# Reading a Nanobody Interface on Archaeal Gar1

One leucine stands out at this site: a greasy side chain in a run of lysines and an arginine, close to the front end of the chain. A binder here must cover a hydrophobic residue while coping with the positive charge around it. The target is Gar1, a protein of the H/ACA RNA-protein complex, from Nitrososphaerota.

Target sequence: MSKLKRGPVFLGILLHNVGNEAVLKGKAVPRLGVKAYDEELNDVGYVTNIFGPVNSHFVAIKLTTDKKYPQGSKFYIME

The binder was a nanobody, a single antibody domain that makes contact mainly through three loops, CDR1 to CDR3.

Starting binder sequence: DVQLVESGGGLVQPGGSLRLSCAASGRTSDVGQMGWFRQAPGKEREFVVAISRSGRTKDAVSLEGRFTISRDNAKNTVYLQINSLRPEDTAVYYCASTDWDSDVIPKKAEFFDYWGQGTLVTVSS

Predicted starting complex, target first:
Amino acid sequence: MSKLKRGPVFLGILLHNVGNEAVLKGKAVPRLGVKAYDEELNDVGYVTNIFGPVNSHFVAIKLTTDKKYPQGSKFYIME
Amino acid sequence: DVQLVESGGGLVQPGGSLRLSCAASGRTSDVGQMGWFRQAPGKEREFVVAISRSGRTKDAVSLEGRFTISRDNAKNTVYLQINSLRPEDTAVYYCASTDWDSDVIPKKAEFFDYWGQGTLVTVSS
């Protein structure tokens, strides 16, 4: 049955980096290992961790790109 | 199956304006975001502008706001208003659509599932 896909879903915003991982203030709760994308929908890596309080969680992304992102950058997952 | 049909292309003078239309037909329930790409001779196809089902838009920054998209969901049609035309705007203009119901608009052609045949816009020099 034909139906529209959700497509890009807002994952969170960049707070800071820890090594090769970007730590986001989370909005969506992703599955571990899903691909993460920047605002231009470039593949930038994958989700490695979800942590913090239930009502205010954080998401860690392992970056697989050498592109640099400033604080406040938006990241997405595909659904 | 989805068909996209462009119209409105032609020959225009520099500084002029032109309005393109793109009507979707067929399985229009699969039509999500709609937008425009263009391909100038000898160049790769490039993103121009697109609009989500809710009316959110994204355009190519290099086009300096001269390209405006609008959408009539009841008619499954989008329009491209092109102002202050320049010779470098000469290209085949393609209508394209995704099957996404998101306000996050892709700029990469690989994310667009359906494509029109294109309509030629020529700006005289």

Both chains are numbered sequentially as shown. Nothing here was tested at the bench: structures were computed, and each effect was judged by how favorably a prediction model rated the interface.

## The site and the starting binder

The leucine is the target's Leu4, flanked by Lys3, Lys5 and Arg6. Beyond this loop lie Gly7 and Pro8, then a hydrophobic patch of Leu41, Tyr76 and Met78. Glu39, Glu40 and Asn42 add a polar, partly acidic rim.

CDR3 did most of the work. The binder's Asp99 formed a salt bridge with Lys5, Trp100 lay over Gly7, Pro8, Leu41 and Met78, and Ser102 hydrogen-bonded to the backbone of Pro8. Val104 and Phe111 filled in around the patch, and Lys108 reached Asn42. From CDR2, Arg53 rested on Leu4.

## The CDR3 tip along the basic loop

What happened to predicted binding with D101Y + K107R was that it went up. Asp101 had touched Leu4 and paired backbone to backbone with Lys5. Tyr101 kept both contacts and spread onto Lys5 and Arg6. At the rim, Lys107 had only grazed the target's Glu40, whereas Arg107 formed a salt bridge with it. Trp100 also gained contact with Lys5, while Arg53 let go of Leu4. A plausible reason is that the large aromatic ring covered more of the loop than the small acid, though the two changes were not separated. This mutant became the parent.

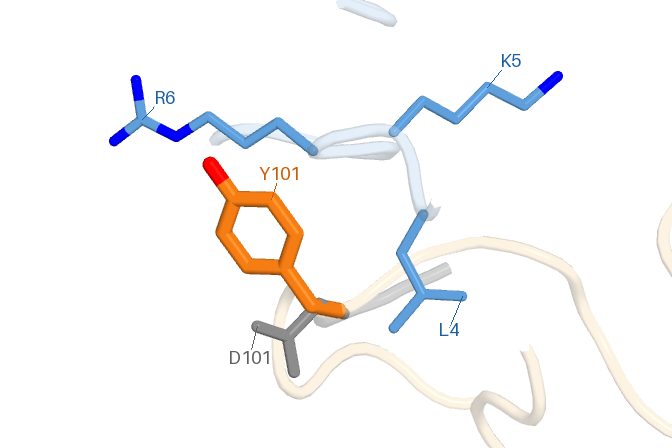
D101Y beside the target's Leu4, Lys5 and Arg6, with the old side chain in gray, the new one in orange and the target's residues in blue. Throughout, dashed lines are the polar contacts of just the one model drawn; only those that persist from model to model count as bonds in the text.

D30E + Y101F + F111I: predicted binding held about steady versus the parent. In CDR1, Asp30 had hydrogen-bonded to Ser2 and to the backbone of Lys3; Glu30 lost both bonds but still packed against Lys3. Phe101 kept every contact of Tyr101, and Ile111 kept Leu41 but lost Met78. Ser102 gained packing on Gly7 and Pro8 but lost its hydrogen bond to the backbone of Arg6. Small gains and losses may have cancelled out. The parent stayed as it was.

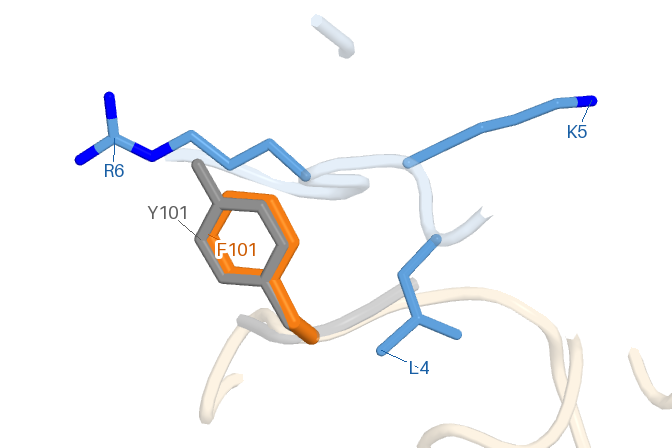
Y101F beside the target's Leu4, Lys5 and Arg6.

In the W100E + V104I mutant, the binder's modelled hold on the target was far weaker. In the parent, Trp100 covered Lys5, Gly7, Pro8 and Leu41, and Val104 sat against Pro8. The model could not place the mutant with confidence, so there were no new contacts to read. Glutamate is charged and has no aromatic ring, which probably suits Pro8 and Leu41 poorly, but isoleucine changed at the same time. The parent was kept.

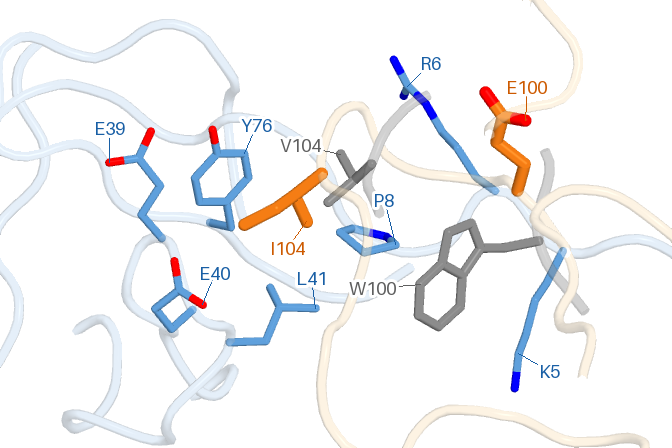
W100E and V104I, with the mutant laid onto the earlier design's pose, near the target's Lys5, Arg6, Pro8, Leu41 and Tyr76.

Predicted affinity of the binder for the target following D99E + Y101W + P106I, with the parent as reference, decreased sharply. Asp99 had held Lys5 by salt bridge, packing and backbone pairing; Tyr101 had covered Leu4, Lys5 and Arg6; Pro106 had merely brushed Leu41. Glutamate preserves the charge and tryptophan the aromaticity, so basic chemistry offers no obvious culprit. Again no trustworthy pose emerged, and the contacts cannot explain the drop. The parent was unchanged.

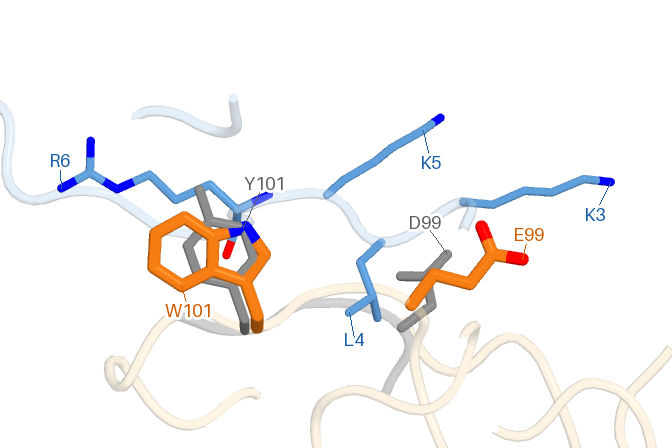
D99E and Y101W near the target's Lys3, Leu4, Lys5 and Arg6.

## The CDR1 edge and the CDR3 core

What happened to predicted binding with D30Y + P106L was that it went down by a large margin. Tyr30 still packed on Lys3 but lost Asp30's hydrogen bonds to Ser2 and to the Lys3 backbone. Leu106 gained packing on Pro8 and Leu41, and Arg53 regained Leu4. Against that, Arg107 lost its salt bridge with Glu40. One likely factor was the missing negative charge beside Lys3, though the pair of changes leaves the blame shared. The parent remained.

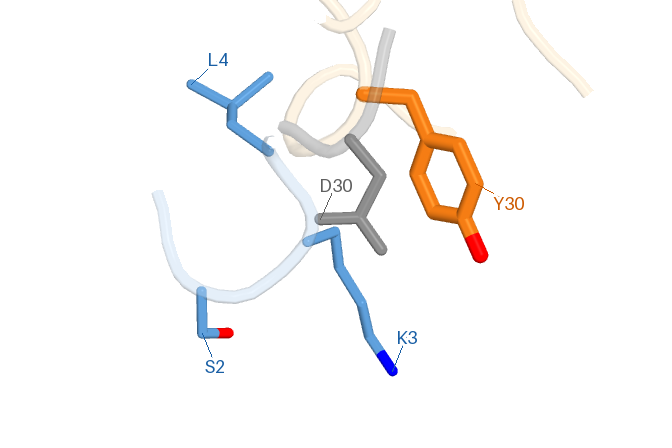
D30Y near the target's Ser2, Lys3 and Leu4.

R27T + W100G + R107H: predicted binding deteriorated severely versus the parent. Arg27, in CDR1, had sat close to the like-charged Lys3, Trp100 had covered the centre of the site, and Arg107 had bridged to Glu40. No reliable pose came back. Glycine has no side chain to replace the tryptophan's broad surface, a probable contributor, but three changes at once prevent a firm assignment. The parent carried on.

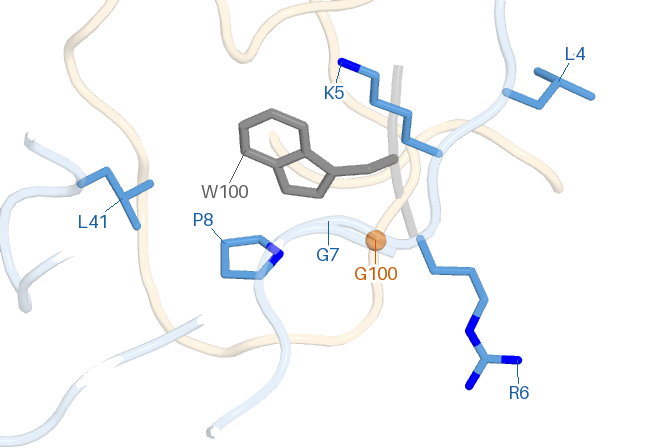
W100G near the target's Leu4, Lys5, Gly7, Pro8 and Leu41.

In the V104T mutant, the binder's predicted hold on the target was weaker. This change stood alone, so the effect belongs to it. Thr104 still packed on Pro8, much as Val104 had. Elsewhere, Asp30 lost its bond to Ser2, Ser102 lost its bond to the Arg6 backbone, and Arg53 gained Leu4. Threonine is close to valine in size but more polar, which probably suits a proline surface less well. The parent was retained.

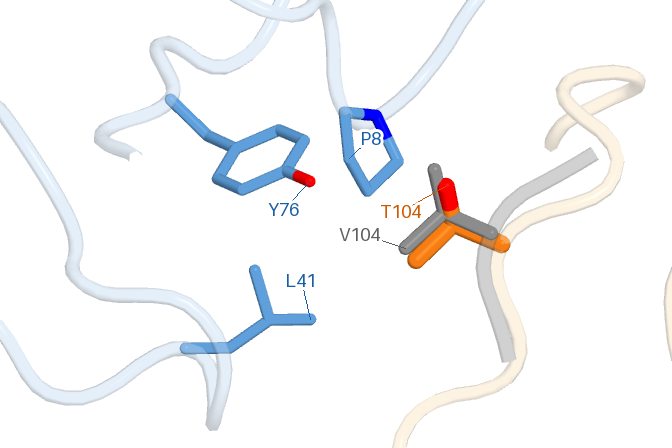
V104T near the target's Pro8, Leu41 and Tyr76.

## Position 111 beside Leu41 and Met78

Predicted affinity of the binder for the target following F111Y, with the parent as reference, increased. Phe111 had packed on Leu41 and Met78. Tyr111 kept both contacts and added a hydrogen bond to the backbone of Leu41. Ser102 exchanged its bond to the Arg6 backbone for packing on Pro8, and Arg53 returned to Leu4. The simplest inference is that the added hydroxyl gained a polar contact without giving up the ring's packing. This mutant became the new parent.

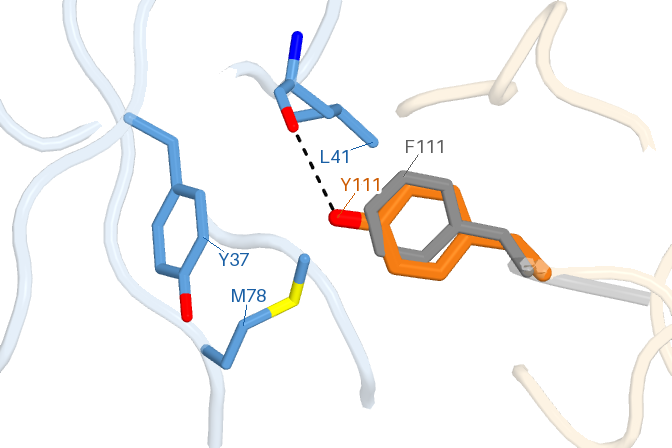
F111Y near the target's Tyr37, Leu41 and Met78.

## The charged and polar positions

What happened to predicted binding with R27N + K58V + Y101K was that it went far down. Neither Asn27 nor Val58 made steady contact; their predecessors had merely sat near Lys3 and Glu39. Lys101 kept Leu4, Arg6 and the backbone pairing but lost its packing on Lys5. Arg53 also lost Leu4, and Arg107 lost Glu40. A lysine placed among the target's own basic residues was probably repelled, although the other two changes may have contributed. The parent stood.

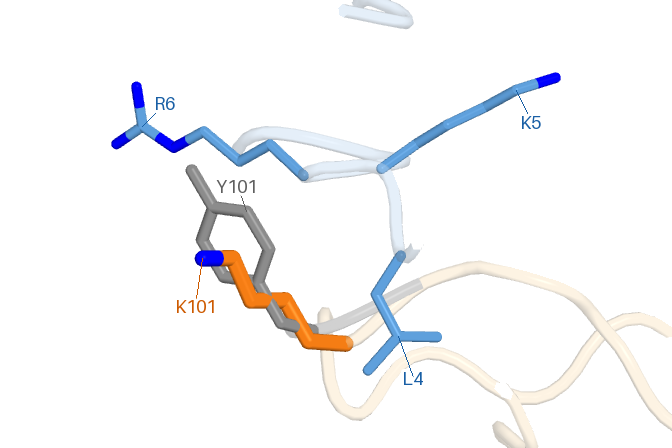
Y101K near the target's Leu4, Lys5 and Arg6.

R27V + D30N + S102N: predicted binding deteriorated greatly versus the parent. Val27 found no steady contact, and Asn30 kept its bond to the Lys3 backbone but not its packing. Ser102 had paired backbone to backbone with Arg6 and bonded through its side chain to the Pro8 backbone. Asn102 bonded to the backbones of both residues, yet that backbone pairing was gone, as were Trp100's contact with Lys5 and Arg53's with Leu4. Asparagine's extra bulk in a close-packed spot may have mattered, but the cause was not isolated. The parent stayed in place.

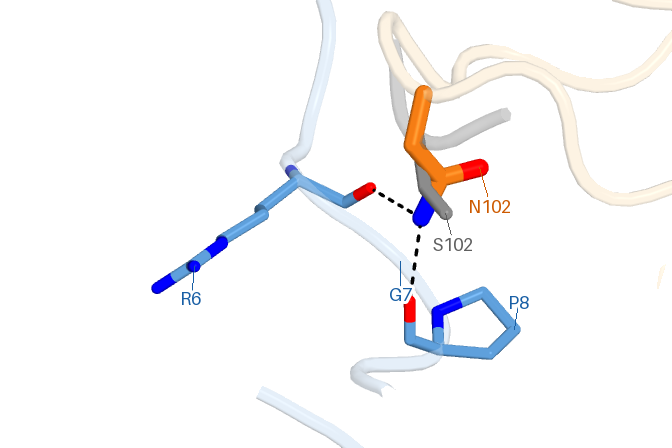
S102N near the target's Arg6, Gly7 and Pro8.

In the D30N + K108V mutant, the binder's modelled hold on the target was far weaker. Asn30 kept both of Asp30's contacts with Lys3. Lys108 had hydrogen-bonded to Asn42, while Val108 only skimmed Glu40. Valine's nonpolar side chain cannot make such a bond, a likely part of the loss, though D30N also removed a negative charge. The parent was kept.

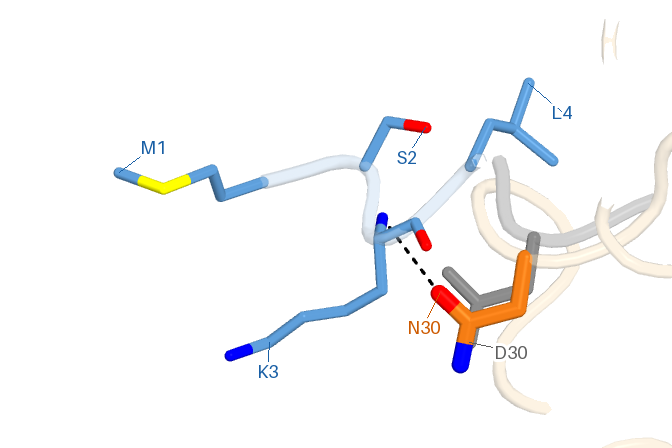
D30N near the target's Met1, Ser2, Lys3 and Leu4.

## Positions at the margin of the contact surface

Predicted affinity of the binder for the target following Q33S + P106A + F112Y, with the parent as reference, increased. Positions 33 and 112 had no steady contact before or after, and position 106 barely met Leu41 either way. The one gain was Ser102 packing on Gly7. These contacts do not account for the improvement, nor do they show which change mattered. This mutant became the parent.

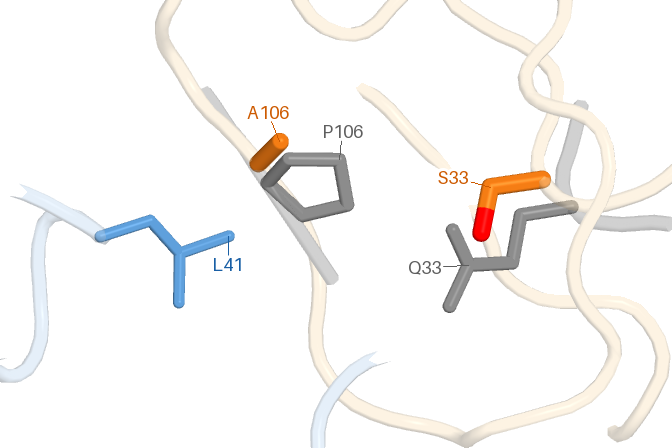
Q33S and P106A, with the target's Leu41 drawn.

## The three loops around the basic loop

What happened to predicted binding with S29I + D30F + Y111F was that it went down steeply. Ser29's backbone had bonded to Ser2, and Ile29 lost that contact. Phe30 kept nothing of Asp30's hold on Lys3. Phe111 still packed on Leu41 and Met78 but lost the bond to the Leu41 backbone. Phenylalanine's side chain can neither carry charge nor hydrogen-bond, which may have hurt at both positions. The parent was unaltered.

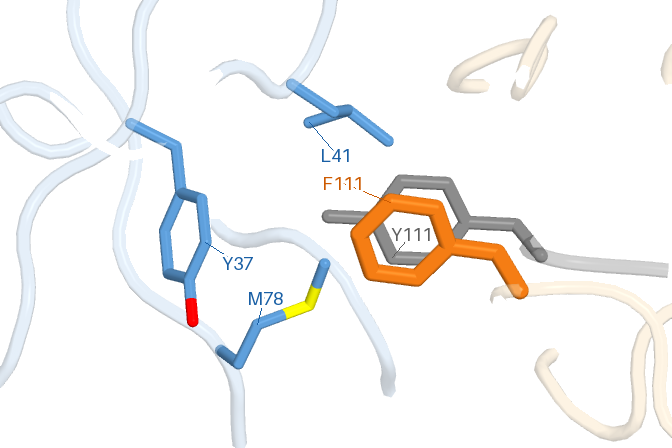
Y111F near the target's Tyr37, Leu41 and Met78.

S29K + W100Y + S102D: predicted binding deteriorated heavily versus the parent. The parent's Trp100 covered Lys5, Gly7, Pro8 and Leu41, while Ser102 nestled against Gly7 and Pro8. The model settled on no dependable pose. Tyrosine is aromatic but smaller than tryptophan, so it may have covered too little, yet its two companions could equally be at fault. The parent held its place.

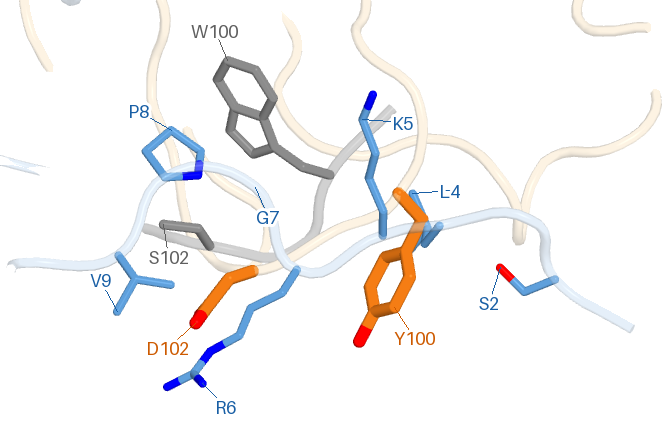
W100Y and S102D, with the mutant laid onto the earlier design's pose, near the target's Lys5, Arg6, Gly7 and Pro8.

In the R53Y + Y101P + R107H mutant, the binder's predicted hold on the target was far weaker, and its pose shifted. Tyr53 and Pro101 had no steady contact, and His107 replaced the salt bridge with a hydrogen bond to the Glu40 backbone. Arg56 and Lys58 now bridged to Glu39 and Glu40, but Asp99 lost its backbone pairing with Lys5. Proline is rigid and not aromatic, so it was probably a poor stand-in for Tyr101. The parent remained in use.

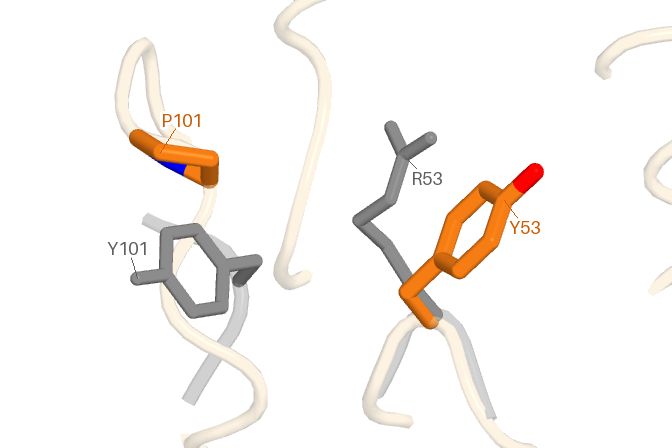
R53Y and Y101P, with the old binder laid onto the new pose and no target residue close enough to be drawn.

Predicted affinity of the binder for the target following S102Y, with the parent as reference, decreased sharply. Here a single change shifted the whole pose. Tyr102 packed on Val9, Phe10 and Tyr76 instead of Gly7 and Pro8, and the contacts of Ser29 with Ser2, Asp30 with the Lys3 backbone and Arg53 with Leu4 all disappeared. The likeliest reason is size: tyrosine is much bulkier than serine. The parent was not replaced.

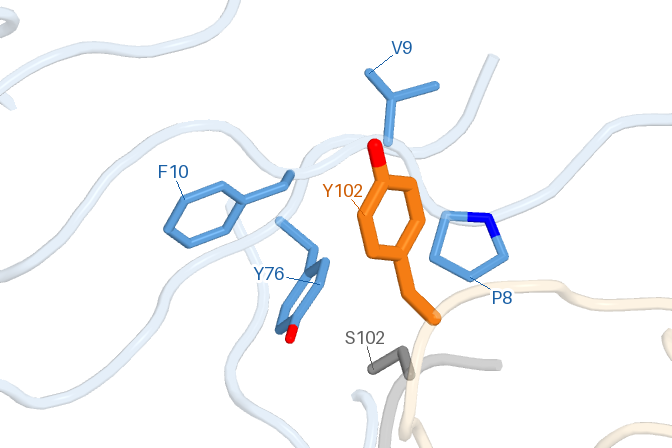
S102Y, with the old binder laid onto the new pose, near the target's Pro8, Val9, Phe10 and Tyr76.

The best design overall was therefore the parent set by Q33S + P106A + F112Y, which also carried D101Y, K107R and F111Y. It was predicted to bind far better than the starting binder.

Final binder sequence: DVQLVESGGGLVQPGGSLRLSCAASGRTSDVGSMGWFRQAPGKEREFVVAISRSGRTKDAVSLEGRFTISRDNAKNTVYLQINSLRPEDTAVYYCASTDWYSDVIARKAEYYDYWGQGTLVTVSS

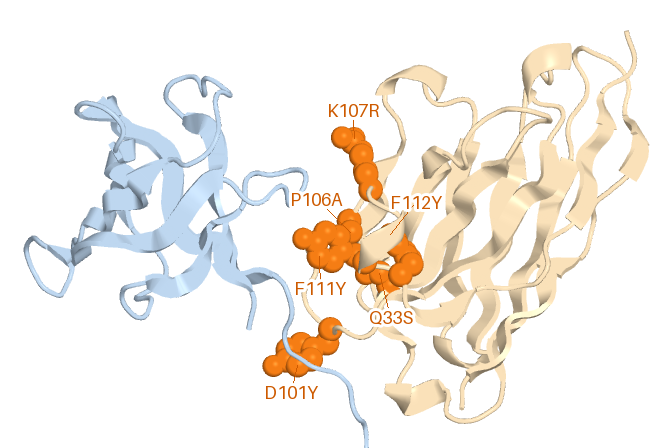
The whole final complex, with the target in pale blue, the binder in pale orange and the side chains that differ from the start as orange spheres.

## What this target wants from a binder

The predictions favor an aromatic residue at binder position 101, lying over Leu4, Lys5 and Arg6. Tyrosine and phenylalanine both fitted; lysine, proline and tryptophan appeared only in mutants that fell far behind, always with other changes. Asp99 supplies the matching negative charge for Lys5. At position 100, tryptophan covers the centre of the site, and every mutant that replaced it lost heavily, though never on that change alone.

Position 102 favors a small serine against Gly7 and Pro8; tyrosine there was clearly costly by itself. Position 104 favors valine over the more polar threonine. Position 111 favors tyrosine, which combines packing on Leu41 and Met78 with a backbone hydrogen bond.

Around the edge, the predictions favor an acid at position 30 near Lys3, arginine at 107 for Glu40 and lysine at 108 for Asn42, though none of these was tested alone. The things to avoid are added positive charge along the basic loop, bulk at 102 and loss of the broad ring at 100. The benefit from positions 33, 106 and 112 remains unexplained.